Side-chain fit in a minibinder against a plasmid stabilization protein

A surface that mixes hydrocarbon, charge and backbone polar groups poses a problem of compensation: a partner must cover the nonpolar parts while making up for the water it strips from the polar ones. The target here, a plasmid stabilization protein from Pseudomonadota, presents such a surface across its helices and strands. The binder is a helical miniprotein of 82 residues. All structures and outcomes described are computed predictions, with no measured affinity behind them.

Target sequence: MPRLIWSPAALTDVQKLYRFLVKKDEAAARRAIKTIRASVKILAHQPEVGRPAEDMDSVFREWLIDFGSSGYIALYRFDGETATILAVRHQKEAGY

Starting binder sequence: SPDYVPQDIVDAILKIVATNPKSLKKISDVDEFLASARKVWRVLKKLLKAEPDSPDAQYVKFFIEFLKNYIKRLIKRKKELQ

Structure prediction before any mutation:
């Protein structure tokens, strides 16, 4: 059974997303974090559901997380045993 | 790096960040979050002490300060429910 691991960089991204959102709407900020946490749990069961990440090795994938009118993207890799979340960004942001 | 924050601690952080203390309606739920927040705070303090000069220490410091404030809010919430 695959394991799900959050890298320090991905946790830092979540912290930055929270700080940005809470300035506008604390309830929405907390719902976004809840949604991200819940949504990425699929990767512990079906690590190949994400789409291949452009311009990267085939082990790198993106998982789309719907939230409101846009969403988030989790960059992760799967090595056959472990799905490691490497970054989390807004769907409208460029790159990592 | 093999030195990731323990994943049960990461999950606890995310659950805490997702939960406003004002939304907790039972003293038992507040006590559960207090226990979790204090445990996470102690773990993060240990990690920071072990690697104080890590480039990632800045973000660990953020969560430490976040949790200090969060614990105060939980204590206030517990008093409101008593």
């Amino acid at each position: 059974m695959p394991r799900l691991i959050w890298s320090p960089a991905a946790l830092t991204d979540v912290q930055k997303l929270y700080r940005f959102l809470v300035k506008k709407d604390e309830a929405a900020a907390r719902r976004a974090i809840k949604t991200i946490r819940a949504s990425v749990k699929i990767l512990a069961h079906q690590p190949e559901v994400g789409r291949p990440a452009e311009d990267m090795d085939s082990v790198f994938r993106e998982w789309l997380i719907d939230f409101g009118s846009s969403g988030y993207i989790a960059l992760y890799r799967f090595d056959g045993e472990t799905a490691t979340i490497l970054a989390v960004r807004h769907q409208k942001e460029a790159g990592y | 790096s093999p030195d990731y924050v323990p994943q049960d601690i990461v999950d606890a952080i995310l659950k805490i960040v997702a939960t406003n203390p004002k939304s907790l309606k039972k003293i038992s739920d507040v006590d559960e979050f207090l226990a979790s927040a204090r445990k996470v705070w102690r773990v993060l303090k240990k990690l920071l002490k072990a690697e104080p000069d890590s480039p990632d220490a800045q973000y660990v410091k953020f969560f430490i300060e976040f949790l200090k404030n969060y614990i105060k809010r939980l204590i206030k919430r517990k008093k409101e429910l008593q």

Initially, the binder's first helix lies against target residues including Trp6, Leu11, Val14, Ile33 and Arg37, while its third helix follows the target helix running from Pro8 past Tyr18. Each variant is made from the best design so far and compared with it. Mutations always refer to the binder.

The first variant combines D3I and V17I. Binder Asp3, in the N-terminal loop, has no steady partner, while Val17 in the first helix touches target Tyr18 and Ile33 and hydrogen-bonds through its backbone to Arg30. Predicted affinity is much higher, and both mutations are kept. Ile3 rests on target Pro8, and Ile17 reaches target Gln15 as well as Tyr18 and Ile33, though without the hydrogen bond. Greater nonpolar burial probably helps, but neither mutation can be credited alone.

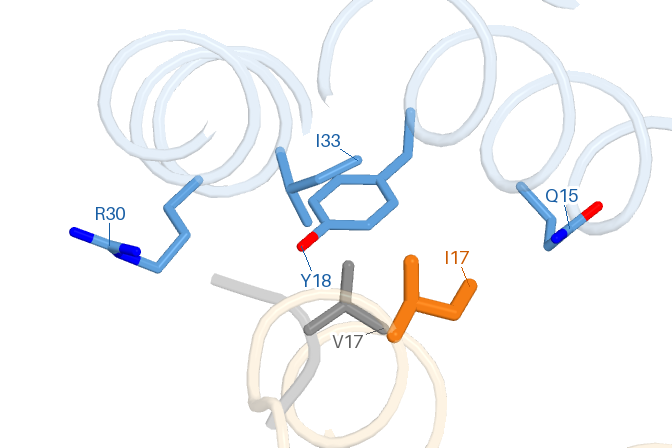
V17I beside target Gln15, Tyr18, Arg30 and Ile33, with the old side chain gray, the new one orange and target residues blue. The close-ups each come from a single predicted structure, whose polar contacts are dashed; the discussion ignores those that don't recur across predictions.

N20Y replaces a binder loop asparagine that grazes target Glu26. The variant underperforms in silico. The tyrosine finds no lasting contact, so its ring seems to add nothing to the interface.

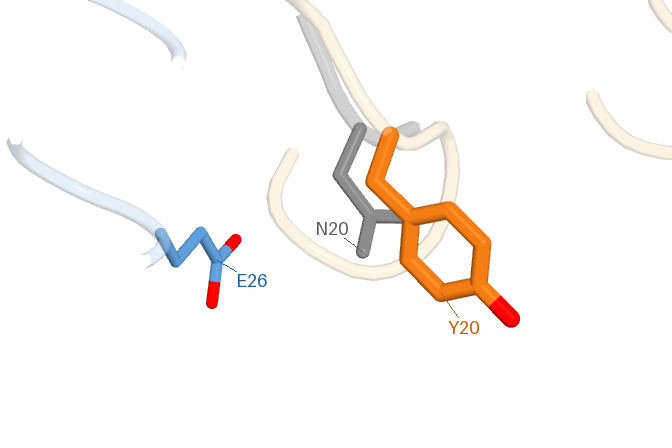
N20Y with target Glu26.

N20T puts a smaller residue in place of the same asparagine near target Glu26. It comes out behind in the prediction. Threonine brushes target Tyr18 and Glu26, and such faint contacts do not explain the preference for asparagine.

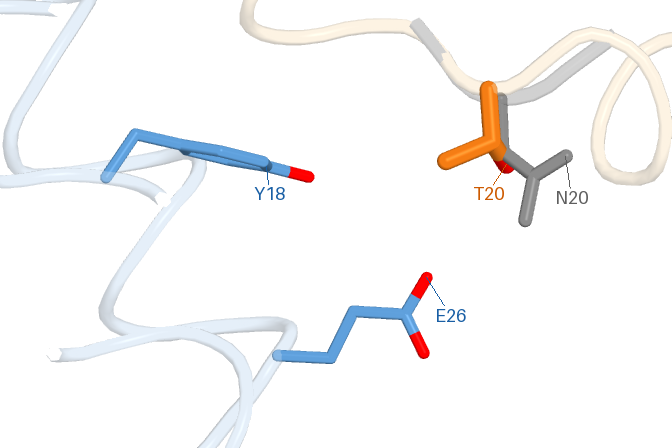
N20T with target Tyr18 and Glu26.

In the first helix, A18Q lengthens an alanine that sits against target Ile33. The mutation is predicted to be harmful. Gln18 instead contacts target Tyr18, with a backbone hydrogen bond, while binder Leu14 leaves target Trp6. The longer side chain may disturb the seating of the helix.

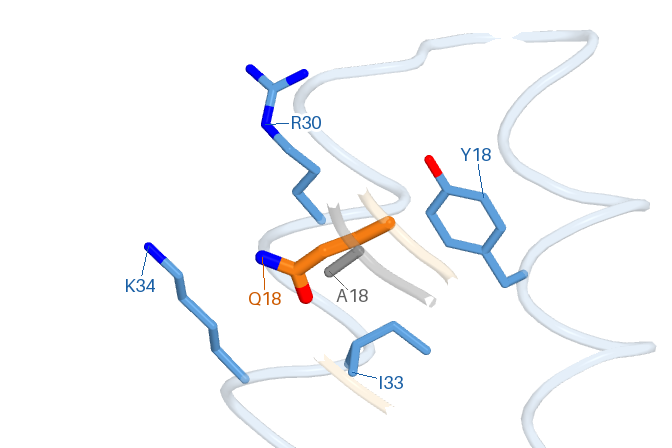
A18Q among target Tyr18, Arg30, Ile33 and Lys34.

I13L moves the branch point of a first-helix side chain lying against target Leu11. This variant is superior by the score and becomes the best design so far. Leu13 only skims that target leucine, and the contacts of binder Leu14 with target Ile33 and binder Phe62 with target Thr12 lapse. The contacts do not explain the gain, though leucine's greater helix propensity might.

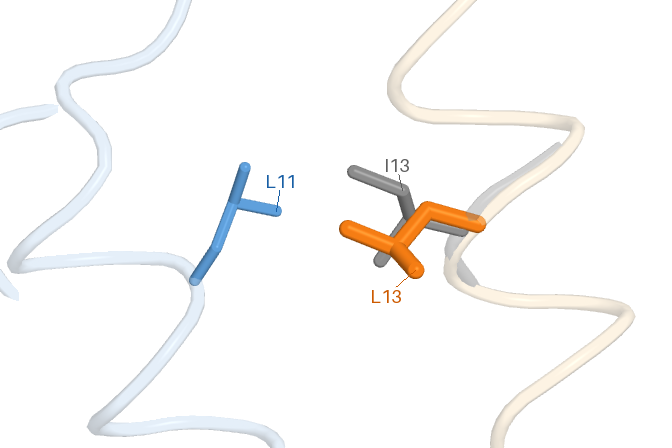
I13L beside target Leu11.

Q7F and I17A alter both ends of the first helix. Binder Gln7 touches target Leu4 and hydrogen-bonds to Trp6, and binder Ile17 covers target Gln15 and Tyr18. Predicted affinity is much lower. Phe7 meets target Leu4 and Lys41 and forms a backbone hydrogen bond with the former, but Ala17 scarcely reaches target Tyr18. Lost packing at position 17 is a plausible cause, although the phenylalanine may contribute.

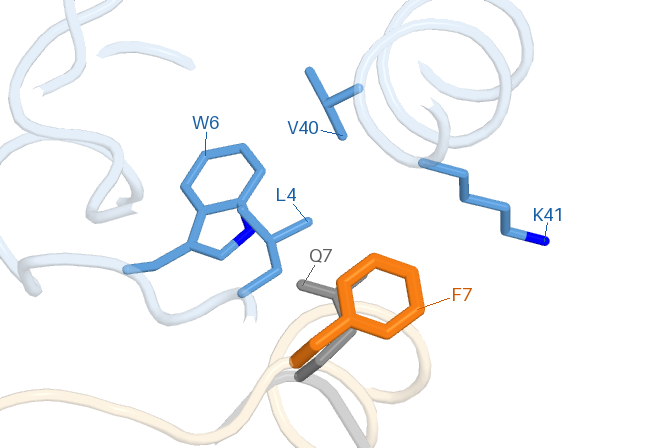
Q7F with target Leu4, Trp6, Val40 and Lys41.

V5R comes together with D11H. In the binder's loop, Val5 shares a backbone hydrogen bond with target Trp6 and touches Pro8 and Leu11; in its first helix, Asp11 forms salt bridges with target Arg37 and Lys41. The variant falls far behind in the prediction. No reliable pose emerges, possibly because an acid facing two basic residues is removed just as a charge enters a nonpolar contact.

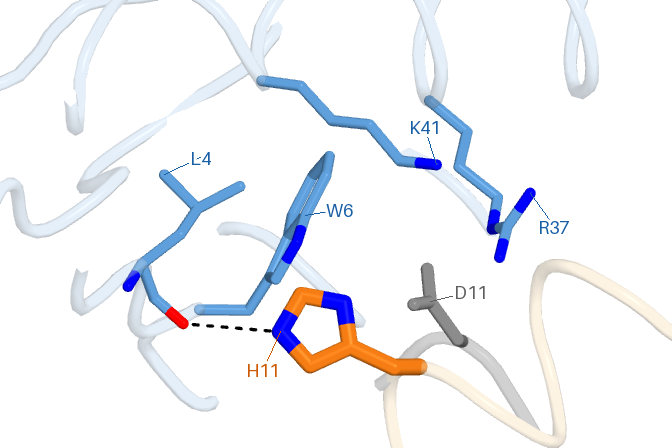
D11H with target Leu4, Trp6, Arg37 and Lys41.

V5M and L14Q change the same valine along with binder Leu14, which lies against target Trp6, Val14 and Arg37. The pair is predicted to be very harmful. The binder can no longer be placed with confidence. Burying an amide among largely nonpolar groups is probably costly, but the effect of the methionine is not separated.

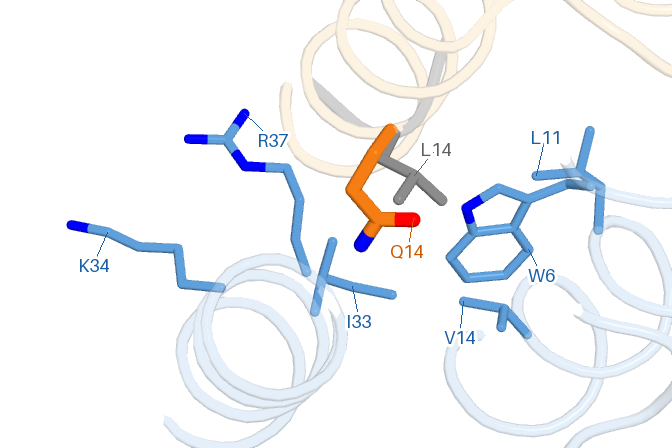
L14Q, laid onto the earlier design's pose, with target Trp6, Leu11, Val14, Ile33, Lys34 and Arg37.

V5K and P6A both fall in the binder's loop, where Val5 engages target Trp6, Pro8 and Leu11 and binder Pro6 has no steady partner. The variant is far inferior by the score. Neither new residue holds a contact, the binder shifts, and its Tyr4 loses target Arg77 and Thr84. The added charge, the loss of proline's rigidity, or both may unseat the loop.

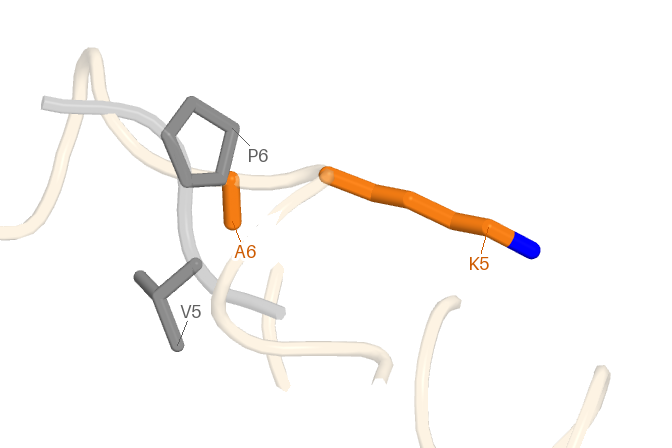
V5K and P6A, with the old binder laid onto the new pose and no target residue near enough to draw.

Q7N shortens the glutamine beside target Leu4 and Trp6, while L14I reshapes the leucine against target Trp6, Val14 and Arg37. Together they underperform in silico. Asn7 hydrogen-bonds to the backbone of target Leu4, and Ile14 touches target Ile33 and Arg37. Neither now reaches the target's tryptophan, which may account for the decline.

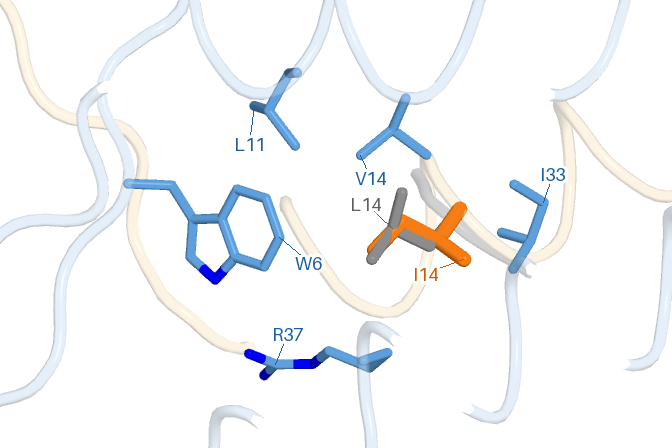
L14I among target Trp6, Leu11, Val14, Ile33 and Arg37.

D11T and D56N remove two binder acids: Asp11, paired with target Arg37 and Lys41, and third-helix Asp56, next to target Pro8. Predicted affinity is far lower. In a shifted pose, Thr11 only grazes target Arg37, Asn56 brushes target Pro8 and Thr12, and binder Tyr4 loses its hydrogen bond to target Arg77. Weaker charge complementarity is a likely reason, though the share of each acid is unknown.

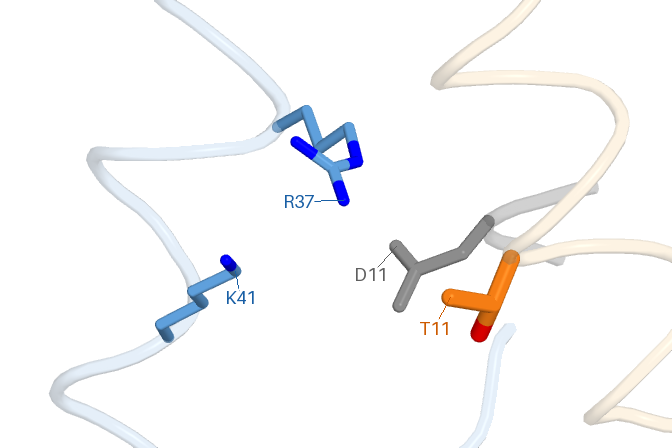
D11T facing target Arg37 and Lys41.

Q7V and I17W replace the glutamine at target Leu4 and Trp6 and the isoleucine at target Gln15 and Tyr18. This combination underperforms badly in silico. Val7 touches target Leu4 and pairs with its backbone, while Trp17 meets target Leu11, Val14 and Gln15. Binder Leu14 and Phe63 lose their contacts with the latter two, respectively, suggesting that the indole crowds its neighbours.

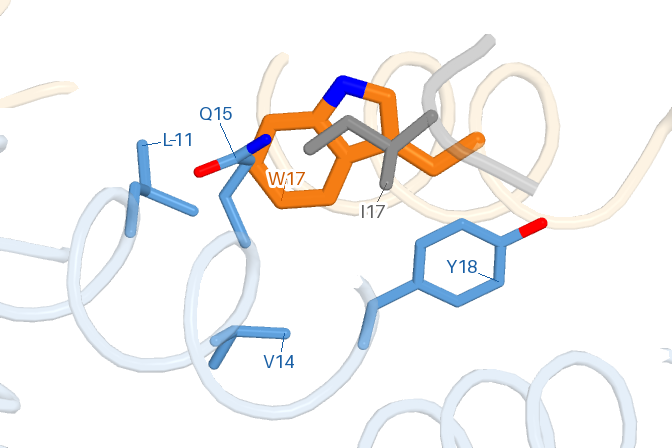
I17W with target Leu11, Val14, Gln15 and Tyr18.

V10F enlarges a first-helix valine that touches target Trp6 and Leu11, and F63Y adds a hydroxyl to a third-helix ring lying over target Leu11, Thr12 and Gln15. By the score, the result is greatly inferior. The model settles on no dependable arrangement. Either change could overfill the space around target Leu11.

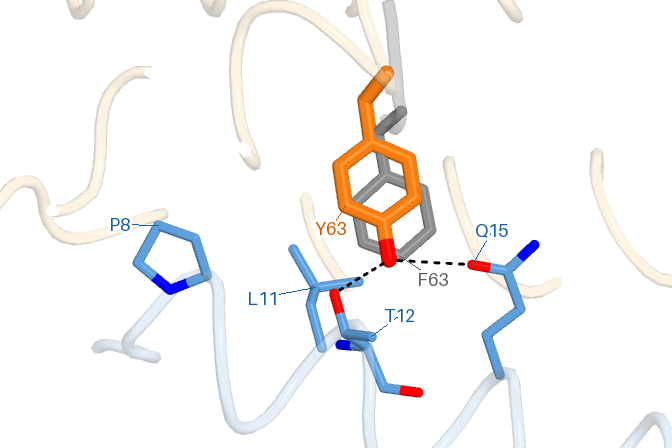
F63Y with target Pro8, Leu11, Thr12 and Gln15.

Q7N is next paired with V10L, changing two binder residues that share target Trp6 and also touch Leu4 and Leu11, respectively. The variant comes out far behind in the prediction. Leu10 keeps the valine's partners, but Asn7 hardly meets target Leu4, binder Val5 loses its backbone hydrogen bond, and binder Leu14 leaves target Val14. Extra bulk at position 10 may prop the helix away, with the shortened amide perhaps contributing.

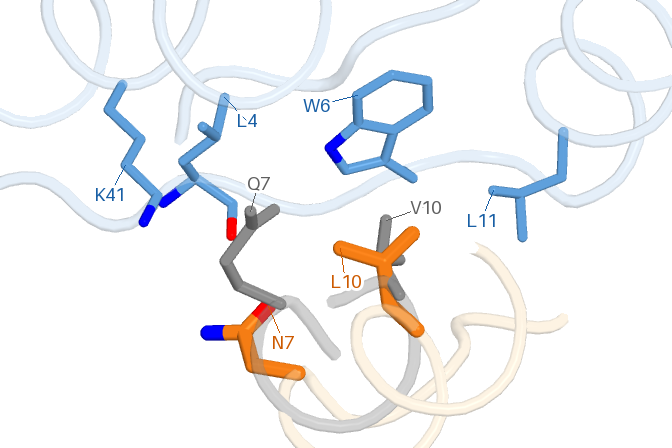
V10L and Q7N with target Leu4, Trp6, Leu11 and Lys41.

Q7M and V60M substitute methionine for the glutamine at target Leu4 and Trp6 and for a third-helix valine on target Pro8. The pair is predicted to be harmless, but brings no clear gain and is not kept. Met7 lies against target Leu4 and Lys41, and Met60 stays on the proline. The glutamine's hydrogen bond appears replaceable, at least in this combination.

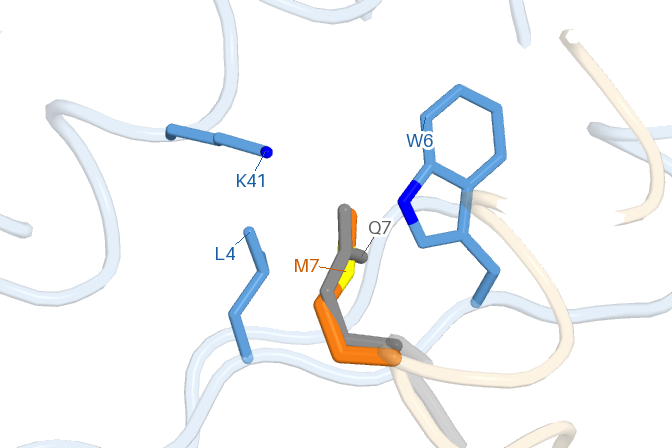
Q7M with target Leu4, Trp6 and Lys41.

I17K introduces a charge where isoleucine covers target Gln15 and Tyr18. This single mutation is predicted to be severely harmful. No trustworthy pose remains. Lysine would probably be costly to desolvate here, and nearby target Arg30 might repel it.

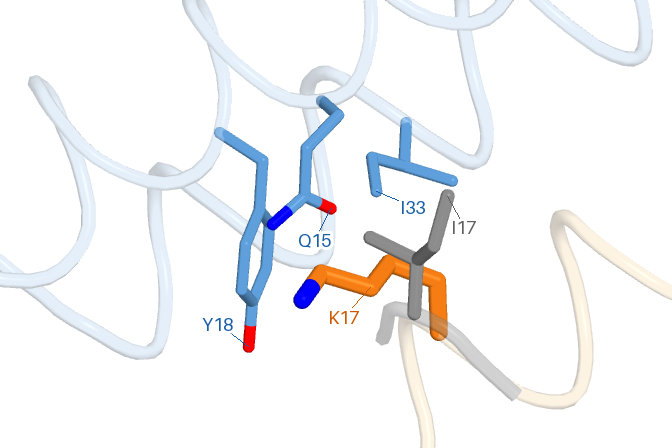
I17K beside target Gln15, Tyr18 and Ile33.

V5L adds one carbon to the loop valine that engages target Trp6, Pro8 and Leu11. Predicted affinity is about the same, and valine stays. Leucine preserves the backbone hydrogen bond and both nonpolar contacts, so either aliphatic shape seems to serve.

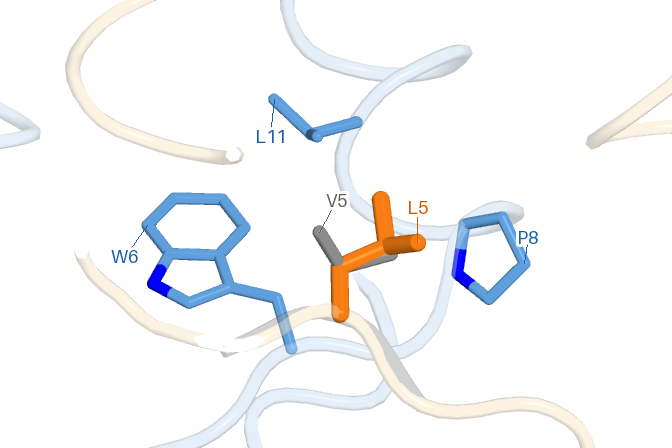
V5L with target Trp6, Pro8 and Leu11.

V10A trims the valine against target Trp6 and Leu11, while A35K changes a second-helix alanine with no steady target contact. The variant outperforms the best design so far in silico, and both mutations are carried forward. Ala10 retains both partners and Lys35 gains none. Binder Gln7 adds a backbone hydrogen bond with target Leu4, and binder Lys15 and Ala18 reach target Arg37 and Tyr18, respectively, although binder Asp11 gives up target Lys41. A smaller residue may let the helix settle closer, but an indirect effect of the lysine cannot be excluded.

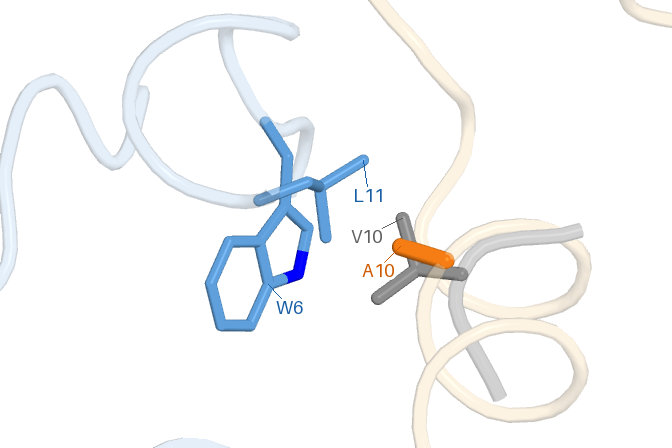
V10A against target Trp6 and Leu11.

A10M and Y59M change that alanine at target Trp6 and Leu11 and a third-helix tyrosine spanning target Pro8, Ala9 and Thr12. The variant is markedly inferior by the score. Met10 keeps the same partners, while Met59 moves to target Leu11, Thr12 and Gln15. Binder Ile3 loses target Pro8, and binder Tyr4 its hydrogen bond to target Arg77. Renewed bulk at position 10 or loss of the ring could have displaced the loop.

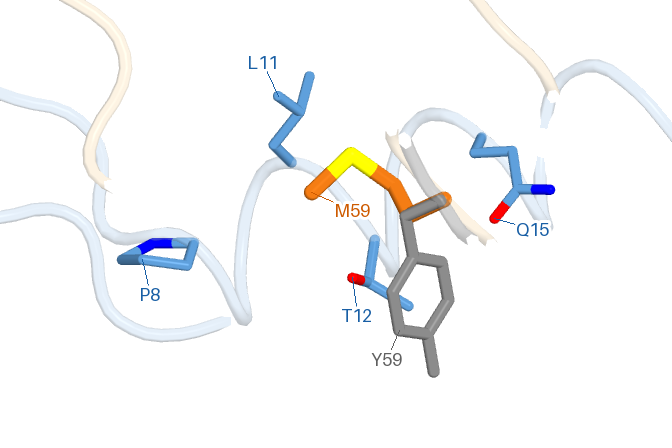
Y59M, with the old binder laid onto the new pose, beside target Pro8, Leu11, Thr12 and Gln15.

The best design overall carries D3I, V10A, I13L, V17I and A35K. Its predicted affinity is much higher than that of the starting design, and its interface is modelled with confidence.

Final binder sequence: SPIYVPQDIADALLKIIATNPKSLKKISDVDEFLKSARKVWRVLKKLLKAEPDSPDAQYVKFFIEFLKNYIKRLIKRKKELQ

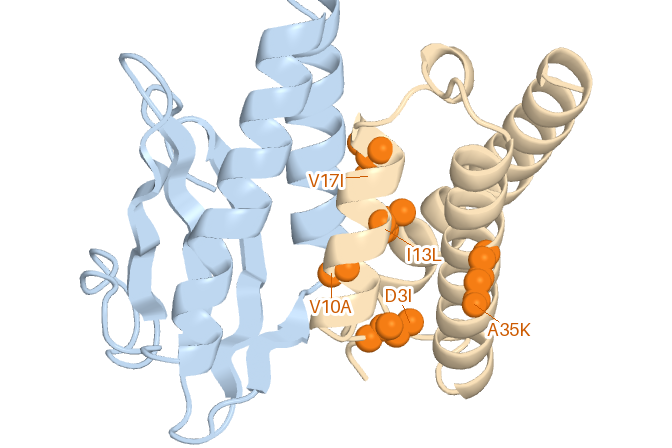
The whole final complex, with the target pale blue, the binder pale orange and side chains that differ from the start as orange spheres.

The predictions favor a first helix whose nonpolar side chains are carefully sized. Binder Ala10 and Leu14 cover target Trp6 and Leu11, while binder Ile17 and Ala18 between them cover target Gln15, Tyr18 and Ile33, and leucine is preferred to isoleucine at binder position 13. From the third helix, binder Tyr59, Phe62 and Phe63 lay aromatic rings along the target from Pro8 to Gln15.

Around this core, the predictions favor aliphatic loop residues, with isoleucine at binder position 3 and valine or leucine at 5, and backbone hydrogen bonds to target Leu4 and Trp6. Binder Tyr4 hydrogen-bonds to target Arg77, and an acid at binder position 11 pairs with target Arg37, whereas the bridge to target Lys41 appears dispensable. Binder position 7 seems to accept a long, flexible side chain, either glutamine or methionine.

The clearest things to avoid in the binder, each tested alone, are lysine at 17, glutamine at 18, and tyrosine or threonine at 20. With less certainty, because the evidence comes from paired mutations, the predictions also disfavor positive charge at 5, anything larger than valine at 10, loss of the acid at 11, a polar or beta-branched residue at 14, and a very small or very bulky one at 17.